Biochemist: The target is a KaiC-like domain-containing protein from Methanothermobacter.

Target sequence: MSENYSTGIAGLDAVLGELEPGHLMLLTGPPKVGKTVLATEFTYRALQRGNPCLFIAAEYGYRDLQRNTMAFNWFIQSLADKLHVIDLPTGLAGGKPQDSGNVRYSALQNTTDLMVKVGISTRSLYQEEGTMVSVFDSASILLAFNPPKLVLRVLKAYNDRVRDAGGIALVTYTAGVADEDIEEEIPGLFDVHIQMDGAVISAVMDGERMEAPYRITDQGITVG

Starting minibinder: MNIFELLRGMPPSDRRAAALRLLQRYGRNGSNSPRSRRAVEYLADRALAIFEKYFGDDDDDDDQ

Structural biologist: All structures here are modeled, and every effect on binding is predicted rather than measured.

Biochemist: Take binder substitutions Leu22Val, Gly27Leu and Tyr42Lys. Leu22 grazes target Ala144, Gly27 grazes target Asp179, and Tyr42 rests on target Pro31. Is this mutant predicted to bind less well than the starting sequence?

Structural biologist: Yes, less well. No reliable binding arrangement emerges. Leucine may crowd the space glycine leaves, or lysine may replace the ring poorly, but the effects can't be separated.

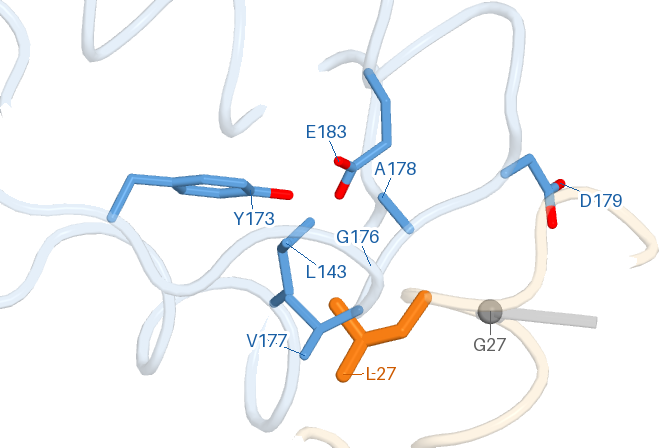
Gly27Leu on the parent's pose near target Val177, Ala178 and Asp179, with old side chains gray, new ones orange and target residues blue. Only one of the repeated predictions is pictured each time, with dashes for its possible hydrogen bonds; only those that persist from model to model count as bonds in the text.

Biochemist: Binder Tyr42 sits against target Pro31, and Ala47 against target Phe145. I'm curious whether Tyr42Trp with Ala47Glu leaves the target more firmly bound.

Structural biologist: No, less firmly, by prediction, and the binder's placement is uncertain. Burying a carboxylate against phenylalanine could be costly, as could the larger ring.

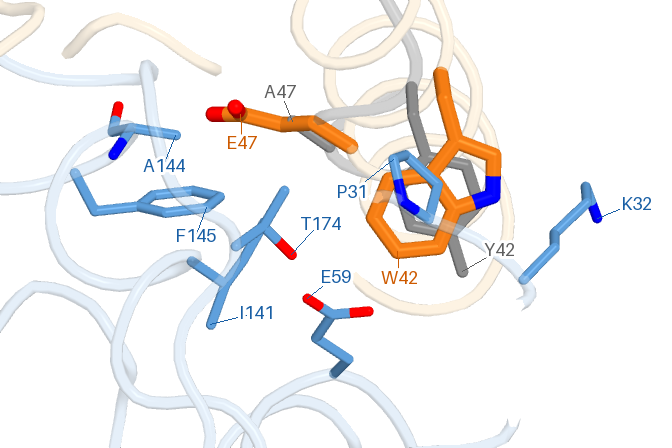
Tyr42Trp and Ala47Glu on the parent's pose, near target Pro31, Glu59 and Phe145.

Biochemist: In the binder's third helix, Ala39 touches target Val177, Tyr54 target Pro89 and Thr90, and Phe55 target Leu92 and Ala93. Do Ala39Met, Tyr54Leu and Phe55Met enhance binding?

Structural biologist: No, predicted binding is about the same, so the parent sequence stays. The pose shifts: Met39 spans target Gly176 to Ala178, Leu54 adds target Ala93, and Met55 keeps only Ala93. Nonpolar chains can apparently stand in for both rings.

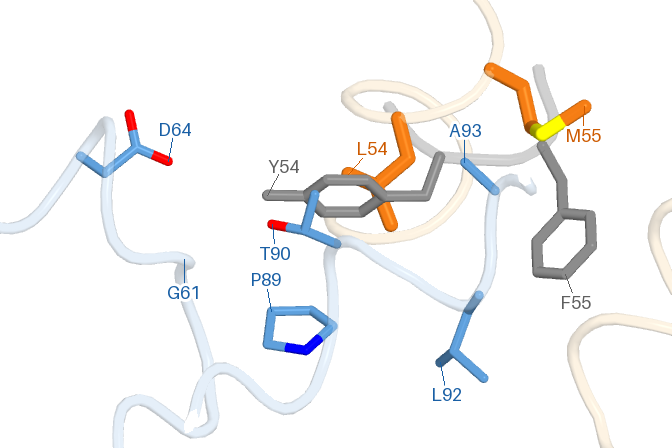
Tyr54Leu and Phe55Met beside target Pro89, Thr90, Leu92 and Ala93.

Biochemist: Binder loop residue Asn29 contacts target Asp179, while Leu43 lies against target Ile141 and Val177. Should Asn29Lys with Leu43Gln keep, gain or lose binding?

Structural biologist: It is likely to lose binding, and the model can't dock it convincingly. Lysine might suit aspartate, but I suspect a polar amide fares poorly between two greasy side chains.

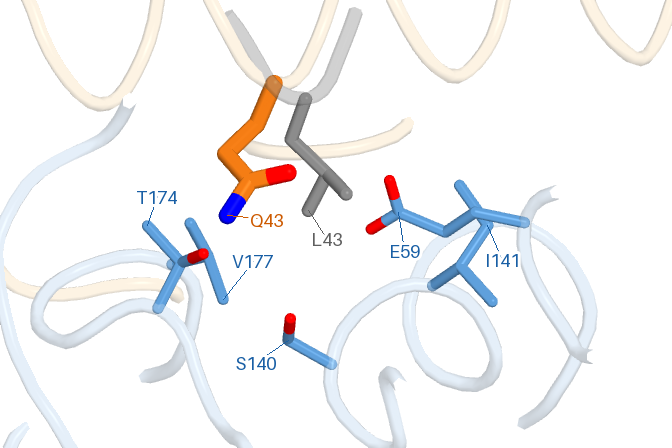
Leu43Gln on the parent's pose, near target Ile141 and Val177.

Biochemist: Ile3, in the binder's first helix, touches target Phe145, and Phe55 covers target Leu92 and Ala93. Is the Ile3Lys, Phe55His mutant predicted to bind more strongly?

Structural biologist: No, it appears comparable and isn't kept. Lys3 finds no lasting partner, His55 retains target Ala93, and binder Arg46 picks up target Tyr60. Neither original side chain seems essential here.

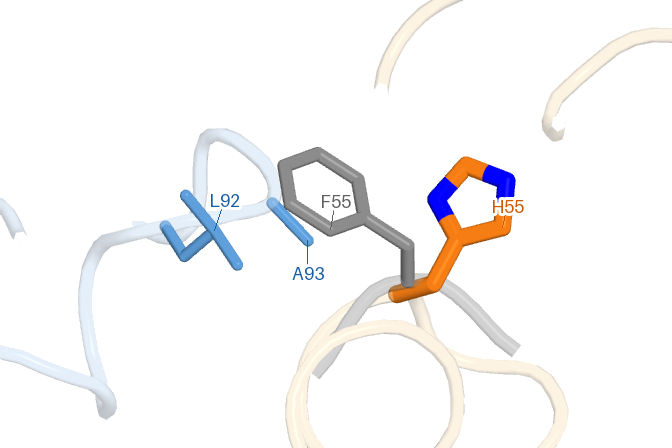
Phe55His beside target Leu92 and Ala93.

Biochemist: Assess the likely affinity with Gly30Leu, Arg35Phe and Leu43Gly. Binder Gly30 skims target Asp179, Arg35 has no regular partner, and Leu43 contacts target Ile141 and Val177.

Structural biologist: It is likely to lose affinity, and its pose is unresolved. Glycine could leave a hydrophobic gap and loosen the third helix, though the other substitutions may contribute.

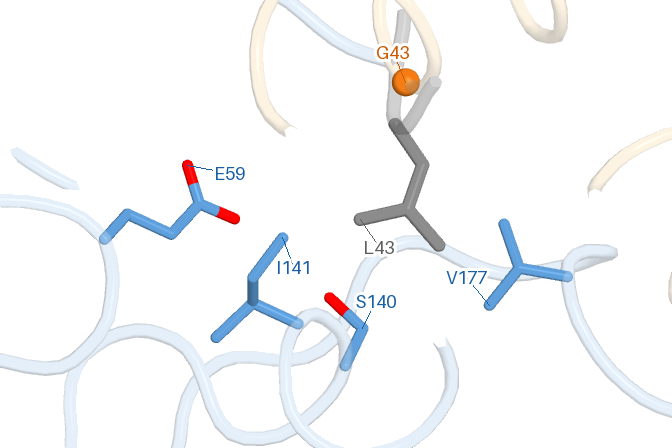
Leu43Gly on the parent's pose, near target Ile141 and Val177.

Biochemist: Tyr26, in the binder's second helix, leans on target Pro148, and Leu43 on target Ile141 and Val177. Does Tyr26Arg with Leu43Asp bind less well than the parent sequence?

Structural biologist: Yes, the prediction is weaker binding, with no trustworthy pose. Aspartate would put a charge on a nonpolar patch, though this pair alone can't assign blame.

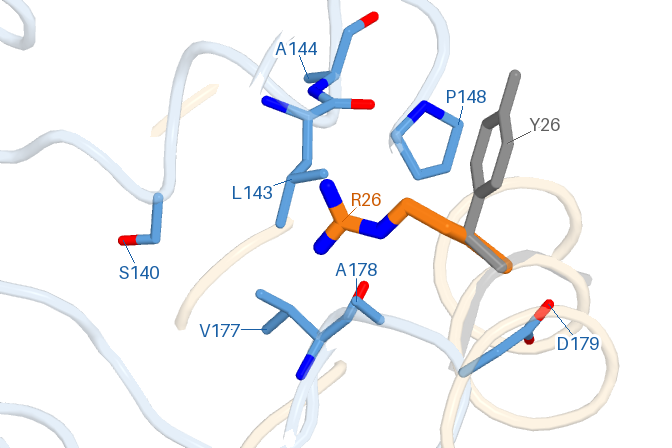
Tyr26Arg on the parent's pose, near target Leu143, Ala144 and Pro148.

Biochemist: What about Tyr26Arg with Gly27Ala and Asp57Leu? Binder Tyr26 meets target Pro148, Gly27 brushes target Asp179, and Asp57 makes no steady contact. Is the target held more firmly?

Structural biologist: Yes, more firmly in the model, and this becomes the parent sequence. Arg26 hydrogen-bonds to the backbone of target Leu143 and Asn146, Ala27 nestles against target Ala178, and Leu57 stays unengaged. Binder Arg28 also gains a backbone hydrogen bond to target Asp179. Arginine's reach and hydrogen-bond donors plausibly suit backbone carbonyls, which points to Leu43Asp as the previous mutant's problem.

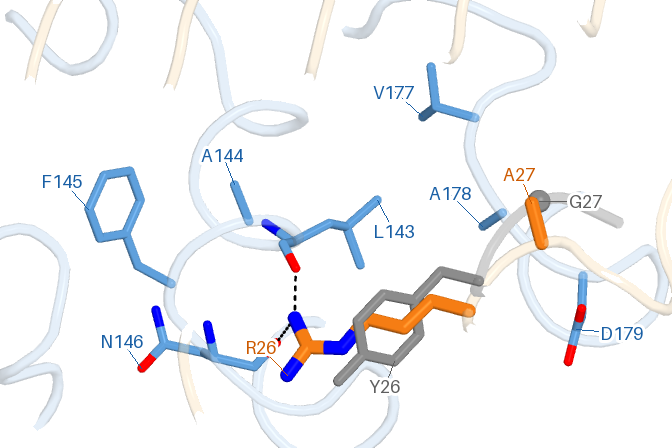
Tyr26Arg and Gly27Ala beside target Leu143, Asn146 and Ala178.

Biochemist: Binder Ile3 now touches target Ala144 and Phe145, with a backbone hydrogen bond to Ala144, and Val40 touches target Val177. Do Ile3Leu and Val40Ile enhance binding?

Structural biologist: Yes, they enhance predicted binding, and both carry forward. Their partners are unchanged, while binder Arg46 gains target Ile141. A snugger hydrophobic fit is possible, but the contacts explain little.

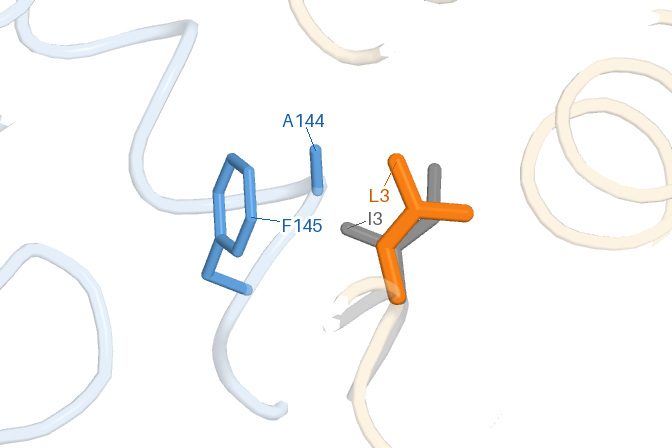
Ile3Leu beside target Ala144 and Phe145.

Biochemist: Binder Arg26 bonds to the backbone of target Leu143 and Asn146, and Gly30 skims target Ala178 to Glu180. Would you expect Arg26Leu with Gly30His to keep, gain or lose binding?

Structural biologist: It is likely to lose a great deal. Leu26 disengages, His30 meets target Pro148 and Asp179, and in a shifted pose binder Leu3 leaves target Ala144 and Phe145. Losing arginine's hydrogen bonds may remove an anchor, although histidine could also drive the shift.

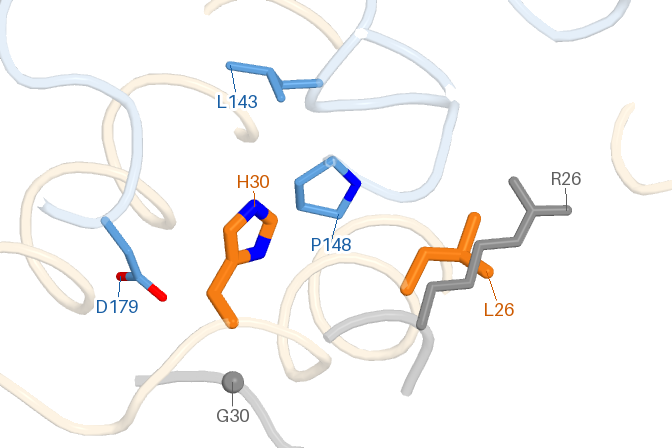
Gly30His and Arg26Leu near target Leu143, Pro148 and Asp179, with the old binder laid onto the new pose.

Biochemist: Binder Phe4 contacts target Leu92, Ala93 and Phe145. Tyr42 touches target Pro31 and hydrogen-bonds to target Glu59. Is Phe4Gly with Tyr42Phe predicted to bind more strongly?

Structural biologist: No, it appears weaker. Gly4 only brushes target Phe145, and Phe42 lies on target Pro31 and Lys32 without the Glu59 bond. Either the lost hydrophobic cover or the missing hydroxyl could account for it.

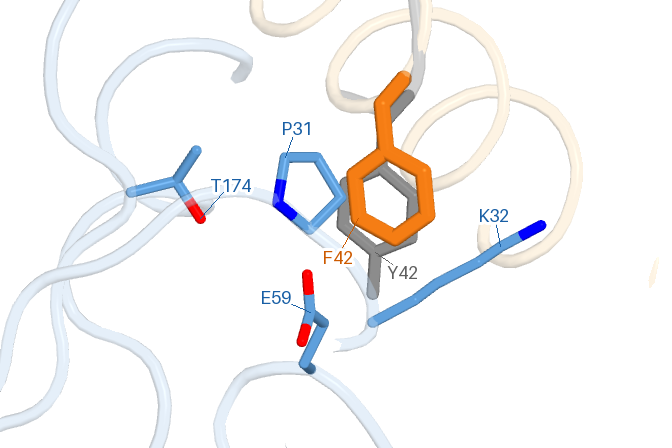
Tyr42Phe beside target Pro31, Lys32 and Glu59.

Biochemist: Assess Arg28Gly with Phe55Gly for affinity. Binder Arg28 has its backbone hydrogen bond to target Asp179, and Phe55 now just grazes target Ala93.

Structural biologist: It is likely to gain affinity, and becomes the parent sequence. Both glycines make only faint contact, and binder Asn29 loses its bonds to target Asp179 and Glu180, while Arg26 gains target Pro148. Perhaps a freer loop lets the second helix settle; the contacts give no clear reason.

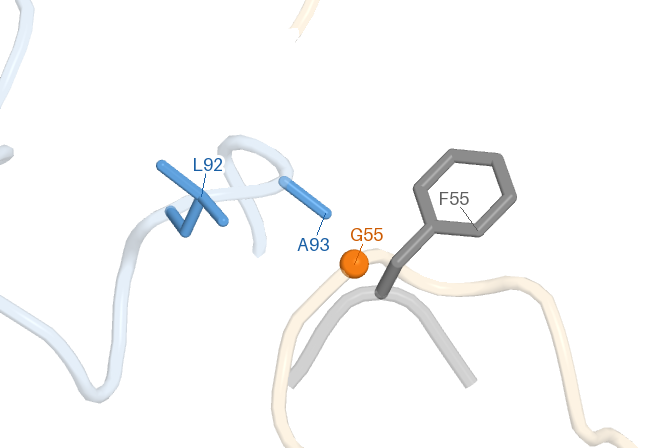
Phe55Gly beside target Leu92 and Ala93.

Biochemist: Binder Leu3 holds target Ala144 and Phe145, Leu22 brushes Ala144, and Ile50 contacts target Pro89, Leu108 and Ile141. Does the Leu3Arg, Leu22Met, Ile50Val mutant bind less well?

Structural biologist: Yes, far less well, by prediction. Arg3 and Met22 have no stable partners, Val50 touches target Glu59 instead, and binder Phe4 loses target Leu92 and Ala93. Valine may underfill its hydrophobic site. Since lysine was tolerated at position 3 in an earlier background, I wouldn't simply blame the charge.

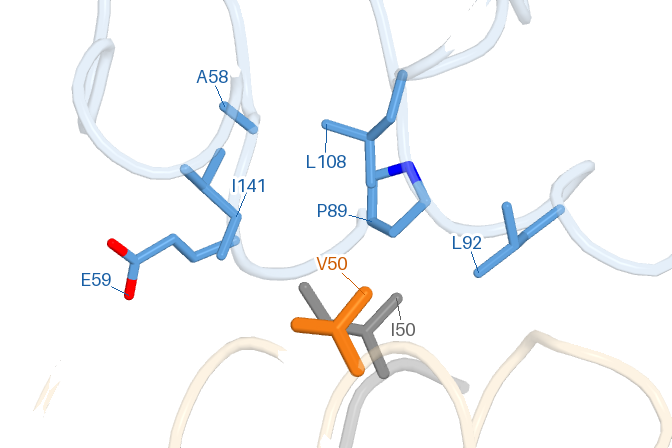
Ile50Val near target Glu59, Pro89, Leu108 and Ile141.

Biochemist: Binder Leu22 hardly reaches target Ala144, and Gly30 now has no steady partner. Do Leu22Phe and Gly30Gln leave the target more firmly bound?

Structural biologist: Yes, more firmly, as modeled, and both are kept. Phe22 remains marginal, but Gln30 lies against target Glu180 and hydrogen-bonds to target Glu183 and the Ala178 backbone. Its flexible amide probably suits this acidic edge, though phenylalanine may help by stabilizing the binder.

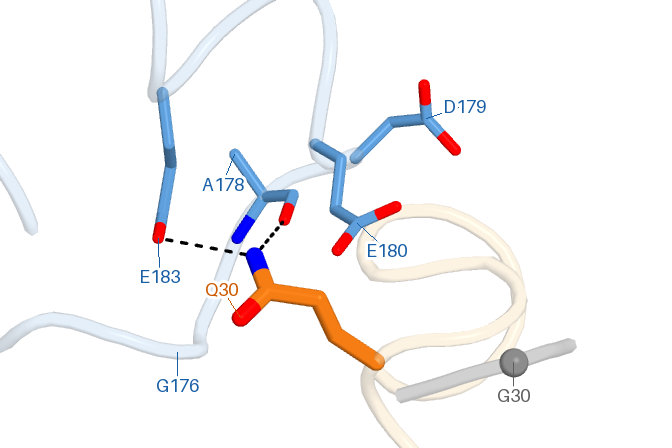
Gly30Gln near target Ala178, Glu180 and Glu183, with the old binder laid onto the new pose.

Biochemist: Binder Leu23 touches target Ala144, Arg35 is unengaged, and Tyr54 rests on target Pro89 and Thr90. Do Leu23Trp, Arg35Glu and Tyr54Pro enhance binding?

Structural biologist: No, predicted binding is essentially unaltered, so the parent sequence stands. Trp23 adds target Leu143 and Val177, Glu35 stays free, and Pro54 moves to target Ala93. Binder Leu43 and Arg46 lose target Ile141, so gains and losses may cancel.

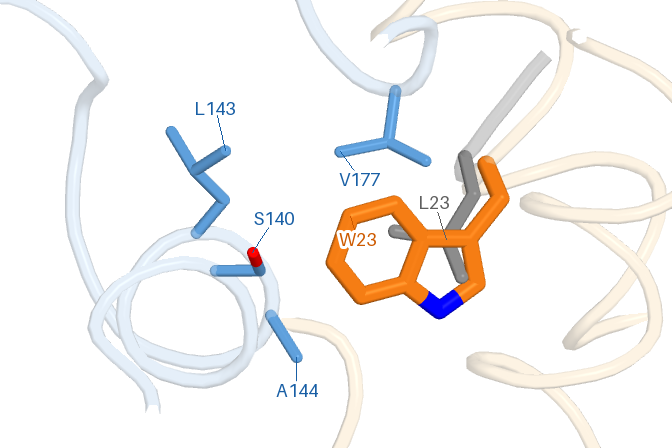
Leu23Trp beside target Leu143, Ala144 and Val177.

Biochemist: Which design is best overall?

Structural biologist: The one carrying Ile3Leu, Leu22Phe, Tyr26Arg, Gly27Ala, Arg28Gly, Gly30Gln, Val40Ile, Phe55Gly and Asp57Leu. It is predicted to bind far better than the start, with a confidently modeled interface.

Final sequence: MNLFELLRGMPPSDRRAAALRFLQRRAGNQSNSPRSRRAIEYLADRALAIFEKYGGLDDDDDDQ

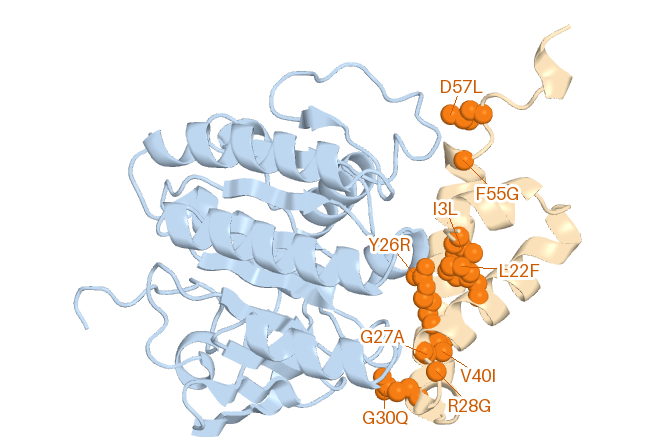
The final complex, with the target pale blue, the binder pale orange and side chains that differ from the start as orange spheres.

Biochemist: What does this target want from a binder?

Structural biologist: The predictions favor a hydrophobic center: binder Leu43, Ile40 and Ile50 over target Ile141, Val177 and Pro89, with Leu3, Phe4 and a small Ala47 around target Ala144 and Phe145. At the rim they favor hydrogen-bonding side chains: binder Arg26 for the target's Leu143 and Asn146 backbone, Gln30 for target Ala178 and Glu183, and Tyr42 and Arg46 for target Glu59. Binder positions 54 and 55 seem forgiving.

They argue against polar residues or glycine at binder position 43, shrinking Phe4 or Ile50, and replacing Arg26 with leucine or Tyr42 with lysine, tryptophan or phenylalanine. Every mutant combines substitutions, so each single-position preference remains an inference.